Student: What surface does this 94-residue minibinder cover on its target, integration host factor subunit beta from Xanthomonadaceae?

The target is: MTQAEASSIVDTVTEVVALMLLEHGRVNINRFGRFRLQHKPPRQARNPKTGETVQVGERVAVQFTAADELKRRFLDSKNGNRLE

The starting binder is: SDRARRMREIFRRLFRHLRRLAYSRYLPAFRRIIMSIARGNPRVAARMDFLVQVAGTGAEVDEDEVLDVVAQPDDRFGGAARAFLARARRAAPQ

Here is the predicted structure of the unmutated complex.
């Protein structure tokens, strides 16, 4: 596999995730986890230097929740670390 | 609208990447991955499947015409996609 092919594959996966978030608000990647879009409302904040009130606009965050199957992989690695 | 414009840009980038992979031996495995990701939304999945098919024809196509098909409402998309693919397959190199 060339570096250009690998880069194109990775970029395409991220574009599909973005498309699913835009169109559906969430996307599940089997055995890995899910991403969910969060909209955060506008709020006021103060400029710490001047004390002046400024408006912070609407924001967007993307939440990731790992699948139980993925988390179990890391718990299995604990057999040497935790019990020993 | 702003949402429609953002969707068009995402589909444009996706189509360009698919065309770069059209003759890659990794395309079949990659198709399976992206279709699995899109499985939860039939509208997205159908449009992605269309883009994969167009890229696979090897035909020279106008990118904006492809994206105009993708932009069709759900009740018109299927017919437009079939018509576009029929033209692309006739124009494809052998």
């Amino acid at each position: 596999m060339t570096q250009a092919e690998a880069s194109s594959i990775v970029d395409t996966v991220t574009e599909v995730v973005a498309l699913m978030l835009l169109e559906h608000g969430r996307v599940n990647i089997n055995r890995f986890g899910r991403f969910r879009l969060q909209h955060k409302p506008p709020r006021q904040a103060r400029n710490p230097k001047t004390g002046e009130t400024v408006q912070v606009g609407e924001r967007v965050a993307v939440q990731f929740t790992a699948a139980d199957e993925l988390k179990r992989r890391f718990l299995d690695s604990k057999n040497g670390n935790r019990l020993e | 609208s702003d949402r429609a414009r953002r969707m068009r840009e995402i589909f444009r980038r996706l189509f360009r990447h698919l065309r770069r992979l059209a003759y890659s031996r990794y395309l079949p495995a990659f198709r399976r991955i992206i279709m699995s990701i899109a499985r939860g939304n039939p509208r997205v999945a159908a449009r992605m499947d269309f883009l994969v098919q167009v890229a696979g024809t090897g035909a020279e196509v106008d990118e904006d015409e492809v994206l105009d098909v993708v932009a069709q409402p759900d009740d018109r998309f299927g017919g437009a996609a079939r018509a576009f693919l029929a033209r692309a397959r006739r124009a494809a190199p052998q």

Tutor: Mostly a helix near the target's N-terminus, plus a little of the following strand. The surface mixes aliphatic side chains with acidic ones. All the structures and binding changes we discuss are computed predictions, not observations.

Student: The starting binder has no reliable pose, so Ile37 in its second helix has no assignable partners. Were it to carry Ile37Leu, how would it fare?

Tutor: It is predicted to be on par with the start, which remains the incumbent, our best design so far. The mutant's pose is also uncertain, so contacts cannot explain the result.

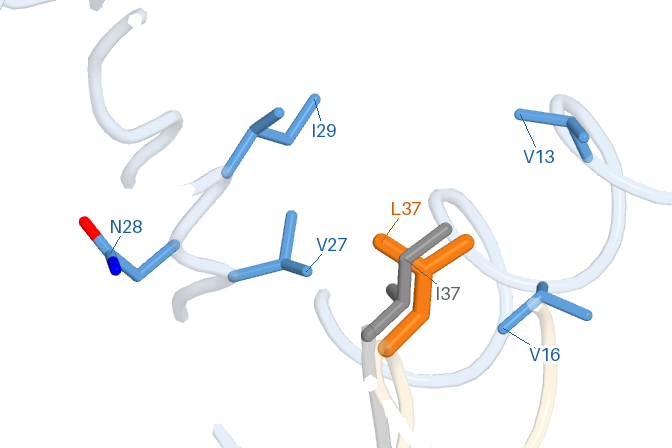
Binder change Ile37Leu with target Val13, Val16 and Ile29, showing the old side chain in gray, the new in orange and target residues in blue. In every panel, a dashed line is a polar contact in that particular model; the text counts only contacts that most of the models share.

Student: Met7, in the binder's first helix, likewise has no defined contacts. Does Met7Arg weaken or strengthen predicted binding?

Tutor: It strengthens it greatly in the model, and this mutant becomes the incumbent. Arg7 lies against target Glu23 and forms a salt bridge with it. That charge pairing, which methionine cannot offer, probably helps settle the binder in one position.

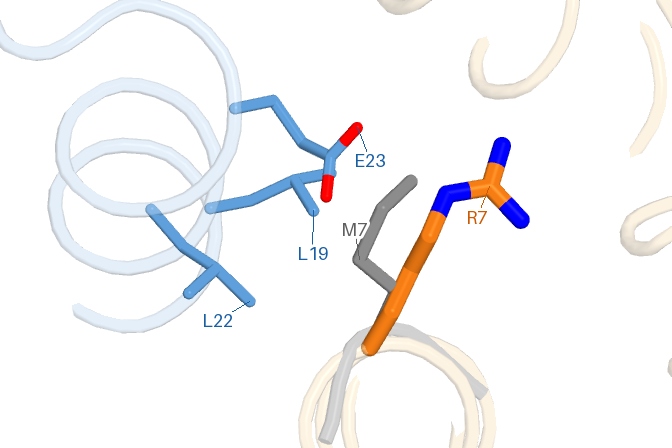
Binder change Met7Arg with target Leu19, Leu22 and Glu23.

Student: Binder Asn41 sits in a loop against target Met20 and His24. Would Asn41Phe be expected to bind better or worse?

Tutor: Worse, by prediction, so Asn41 stays. Phenylalanine keeps both partners and reaches target Arg26, but binder Arg3 loses its salt bridge to Glu23, and binder Leu21 and Ile34 lose contact with Glu5 and Thr12, respectively. The bulky ring may shift the whole binder.

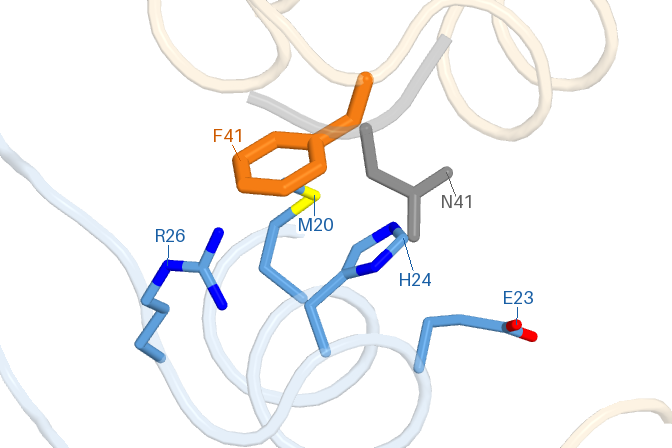
Binder change Asn41Phe with target Met20, His24 and Arg26.

Student: Tyr26, in the binder's second helix, rests on target Met1. Is Tyr26Arg predicted to be worse than the incumbent?

Tutor: No, it comes out equivalent, and is not kept. Arginine also rests on Met1, perhaps because its long stem can stand in for the ring.

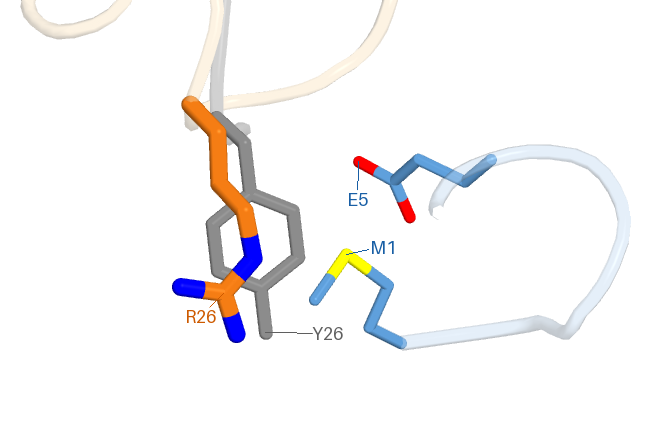
Binder change Tyr26Arg with target Met1 and Glu5.

Student: Leu14, in the binder's first helix, meets target Thr12 and Glu15. Does Leu14Met do anything at all?

Tutor: Not really; it is computed as neutral, and leucine stays. Methionine keeps Glu15 and trades Thr12 for Val16 and Leu19, while binder Ile34 also loses Thr12. The gains and losses may cancel.

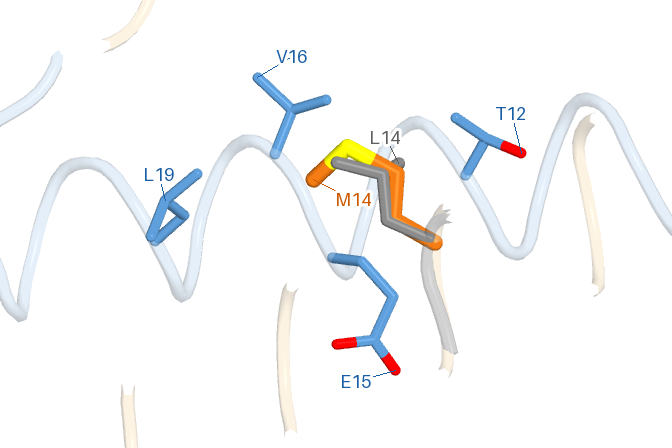
Binder change Leu14Met with target Thr12, Glu15, Val16 and Leu19.

Student: One turn along, binder His17 leans on target Asp11. Is predicted binding better after His17Asn, or not?

Tutor: Not better; the prediction is about unchanged, and histidine remains. Asparagine only grazes target Ser8, Asp11, Thr12 and Glu15, which suggests that close packing here contributes little.

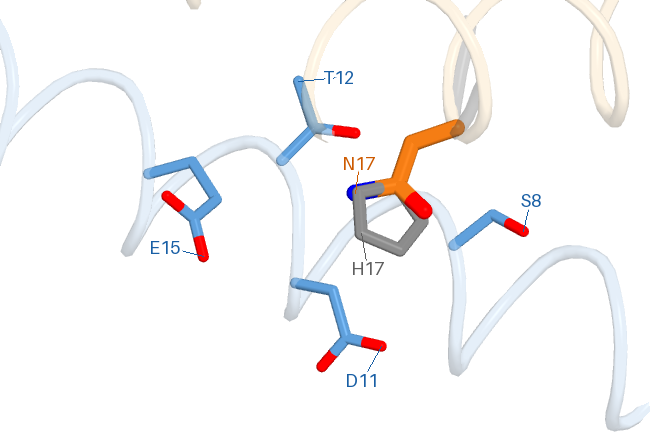
Binder change His17Asn with target Ser8, Asp11, Thr12 and Glu15.

Student: Arg6, in the binder's first helix, brushes target Leu22, while binder Asn41 meets Met20 and His24. How would Arg6Phe/Asn41Ser fare?

Tutor: It is predicted to bind better, and both changes enter the incumbent. Phe6 packs against Leu22, and Ser41 keeps the loop's contacts while adding a hydrogen bond to His24. Elsewhere, binder Ile10 trades target Leu22 for Glu15 and binder His17 gains Ser8, while binder Arg3 loses its Glu23 salt bridge and Ile34 its Thr12 contact. Covering the leucine or making the hydrogen bond could each help, but this mutant cannot separate them.

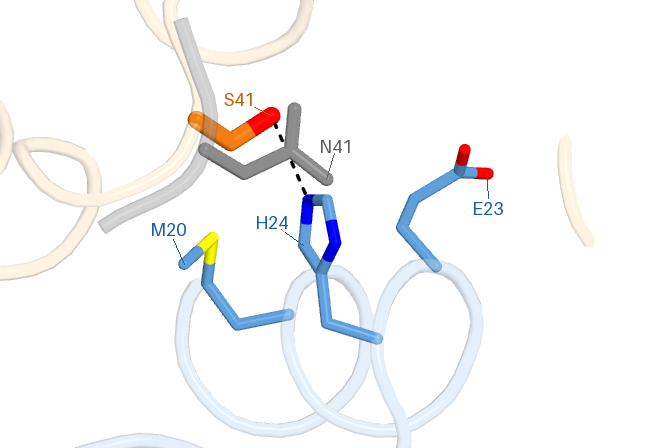
Binder change Asn41Ser with target Met20, Glu23 and His24.

Student: Leu21, late in the binder's first helix, nestles among target Glu5, Ser8 and Ile9. Does Leu21Lys weaken or strengthen modelled binding?

Tutor: It weakens it in the model, so leucine stays. Lysine finds no lasting contact, even with acidic Glu5, and binder Ser24 loses its hydrogen bond to that residue. Binder Tyr23 gains Ser8 and a hydrogen bond to the Glu5 backbone, and binder Leu14 gains Val16, but these apparently cannot replace leucine's nonpolar packing.

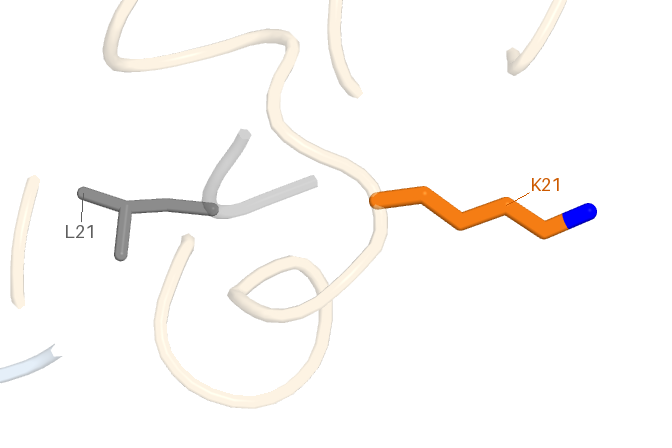
Binder change Leu21Lys, with the old binder superimposed on the new pose.

Student: From that same spot among Glu5, Ser8 and Ile9, would Leu21Met do better or worse?

Tutor: Neither; predicted binding is about the same, and the incumbent stands. Methionine retains those partners, and binder Ile37 picks up target Val13. Taken with lysine, this suggests that hydrophobic character matters here more than exact shape.

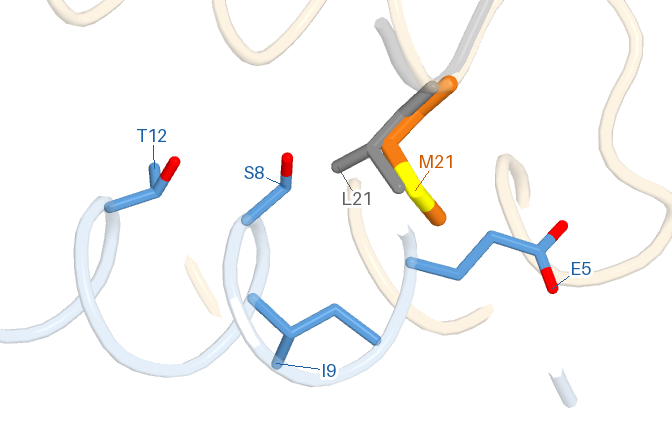
Binder change Leu21Met with target Glu5, Ser8, Ile9 and Thr12.

Student: Arg13, in the binder's first helix, lies along target Glu15 and forms a salt bridge with it. Is Arg13Tyr worse than the incumbent?

Tutor: Yes, it is predicted to be worse, and is set aside. Tyrosine contacts Asp11 and Glu15, and binder Leu14 gains Val16, but the salt bridge is gone. Extra packing seems a poor substitute for the charge pair.

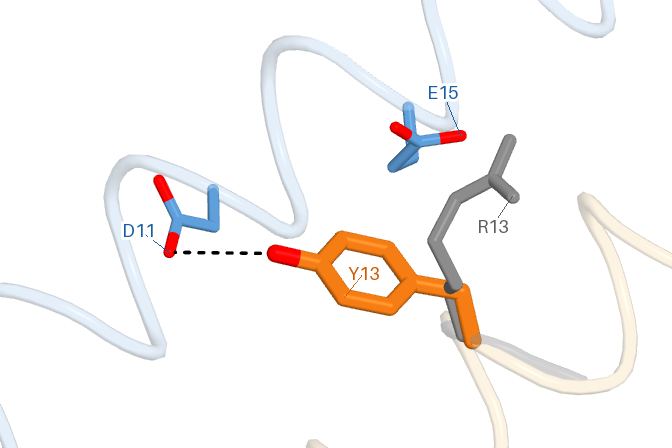
Binder change Arg13Tyr with target Asp11 and Glu15.

Student: Binder Ile10, on the same helix, fits against target Glu15, Ala18 and Leu19. Does Ile10Trp make any difference?

Tutor: Yes, it weakens predicted binding sharply, so isoleucine stays. The mutant can no longer be placed reliably, leaving no new contacts to read. Plausibly the large indole cannot fit where the two helices approach closely.

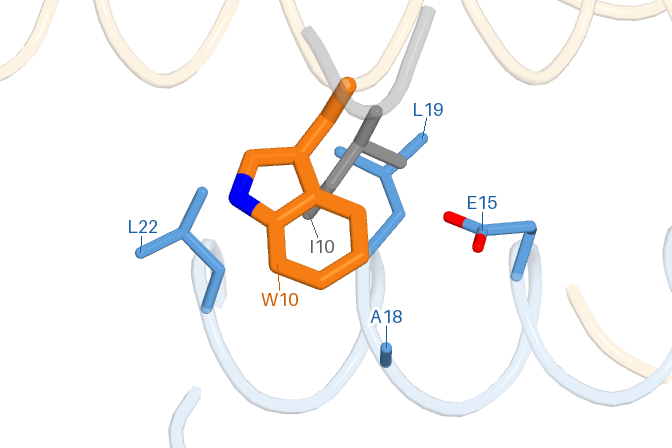
Binder change Ile10Trp with target Glu15, Ala18, Leu19 and Leu22.

Student: Binder Phe6 covers target Leu22, and Arg43, in the binder's third helix, skims target Glu23 and His24. Is the design better after Phe6Ser/Arg43Ala, or not?

Tutor: Not better; computed binding is about level, and neither change is kept. Ser6 only brushes Leu22, Ala43 has no stable partner, and binder Arg7 loses its Leu22 contact. This hints that Ser41 matters more than Phe6 in the earlier pair, though the accompanying Arg43Ala prevents a firm conclusion.

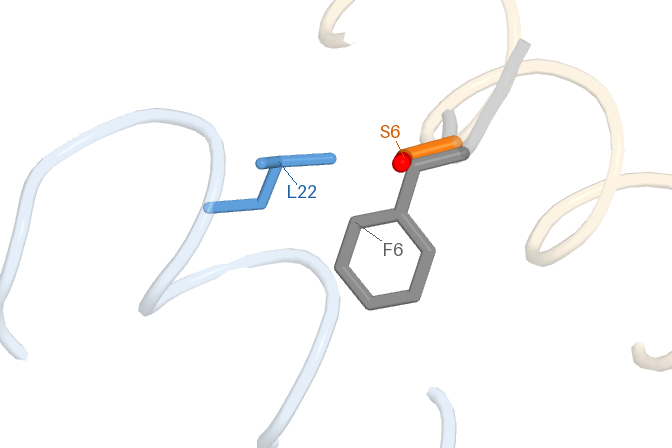
Binder change Phe6Ser with target Leu22.

Student: Back at binder Arg13, with its salt bridge to target Glu15, how would Arg13Glu fare?

Tutor: Worse than the incumbent, by prediction, so arginine remains. Glutamate hardly reaches Glu15, and the like charges probably repel. Both tyrosine and glutamate give up the salt bridge, pointing to positive charge as the useful feature.

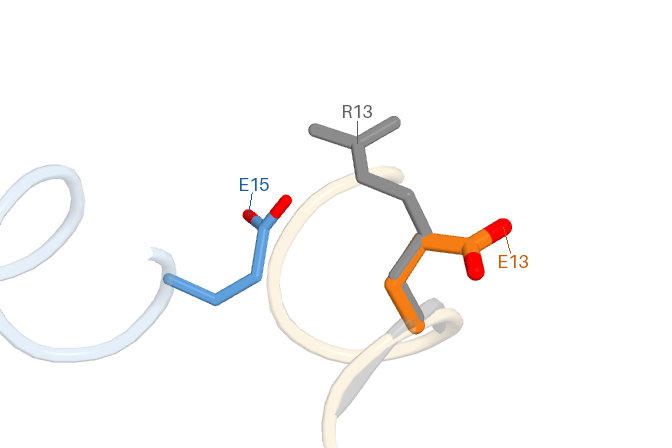
Binder change Arg13Glu with target Glu15.

Student: Phe30, in the binder's second helix, presses on target Ile9, Thr12 and Val13. Does Phe30Leu weaken or strengthen expected binding?

Tutor: It is predicted to strengthen it greatly, making this the incumbent. Leu30 keeps Ile9 and Thr12 but gives up Val13. Binder Tyr26 gains target Glu5 and binder Ile34 regains Thr12, while in the first helix Ile10 loses Glu15 and Ala18, and His17 loses Ser8. The smaller side chain may let the second helix seat more comfortably, even though it touches less itself.

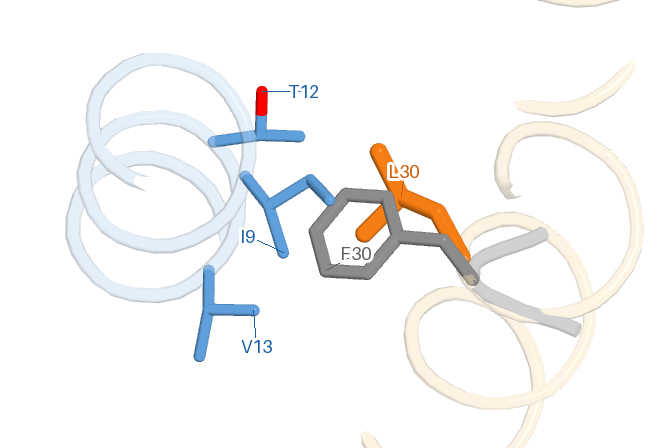
Binder change Phe30Leu with target Ile9, Thr12 and Val13.

Student: Farther along the second helix, binder Ala38 just reaches target Met20. Would Ala38Thr do better or worse?

Tutor: Neither; it is modelled as about the same, and alanine stays. Threonine makes fuller contact with Met20, so there seems to be room here but little reward for filling it.

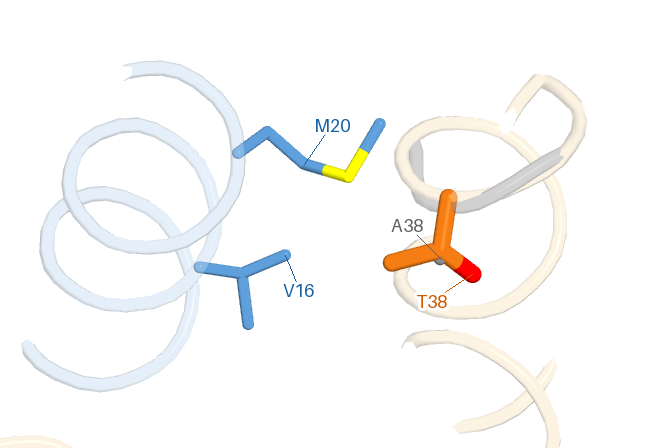
Binder change Ala38Thr with target Val16 and Met20.

Student: In the binder's first helix, Phe11 rests on target Leu19 and Arg20 grazes target Ser8. Is Phe11Ile/Arg20Lys worse?

Tutor: No, it is predicted to be equivalent, and the incumbent holds. Ile11 still meets Leu19 and Lys20 still grazes Ser8, while binder Ile10 gains Ala18 and binder Leu18 gains Thr12. Each change preserves hydrophobicity or charge, which may explain the tolerance.

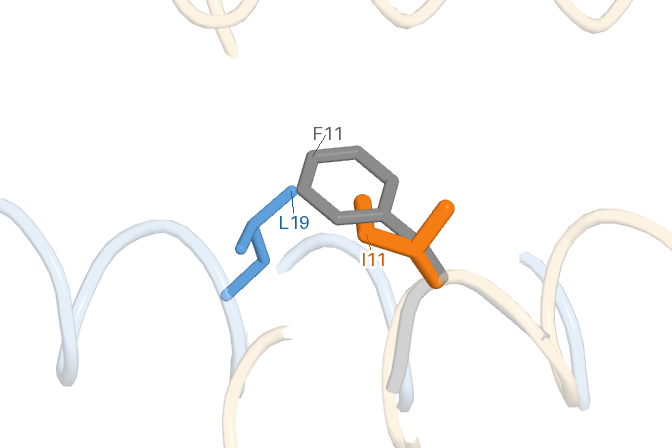
Binder change Phe11Ile with target Leu19.

Student: With binder Phe11 still against target Leu19, does Phe11Leu alone do anything?

Tutor: Not really; it is neutral in the prediction, and is not adopted. Leu11 makes only glancing contact with Leu19, while binder Ile10 gains Glu15 and Ala18 and binder Leu14 gains Val16. These neighbors may compensate, and the ring appears dispensable.

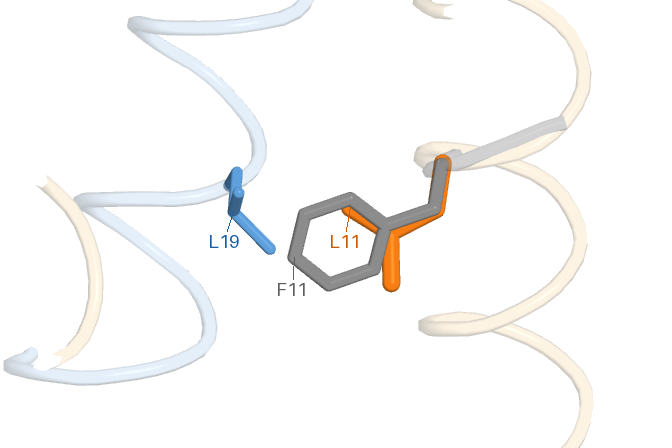
Binder change Phe11Leu with target Leu19.

Student: Which design ranks best overall?

Tutor: The one carrying Arg6Phe/Met7Arg/Phe30Leu/Asn41Ser. It has a confidently modelled interface and is predicted to bind far better than the start.

Its sequence is: SDRARFRREIFRRLFRHLRRLAYSRYLPALRRIIMSIARGSPRVAARMDFLVQVAGTGAEVDEDEVLDVVAQPDDRFGGAARAFLARARRAAPQ

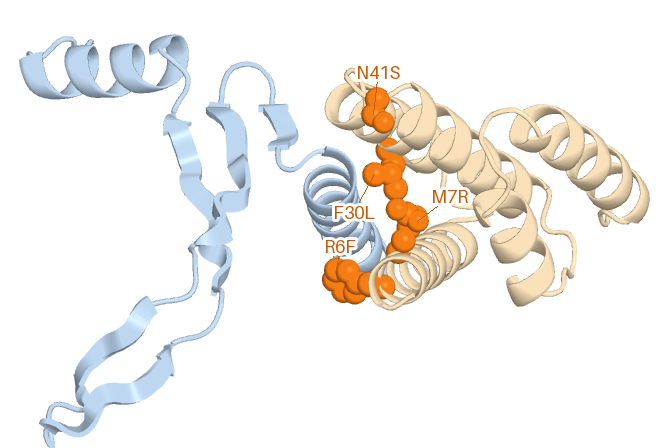
The final complex, with the target pale blue, the binder pale orange and side chains that differ from the start as orange spheres.

Student: So what does this target want from a binder?

Tutor: The predictions favor positive charges facing its glutamates: binder Arg7 at target Glu23, and Arg13 at Glu15. Alongside them, they favor medium-sized hydrophobic side chains, with binder Ile10 on Leu19, leucine or methionine at position 21 against Glu5, Ser8 and Ile9, and Leu30 on Ile9 and Thr12. Binder Ile34, Ile37 and Met48 cover target Val16, although no mutant establishes their importance. At loop position 41, a small polar residue that hydrogen-bonds to target His24 looks suitable, with the caveat that serine appears only as part of a paired change.

Binder positions 11, 14, 17, 26 and 38 tolerate the alternatives tried. What the predictions disfavor is a bulky aromatic ring at 10, 30 or 41, lysine at 21, and losing the positive charge at 7 or 13.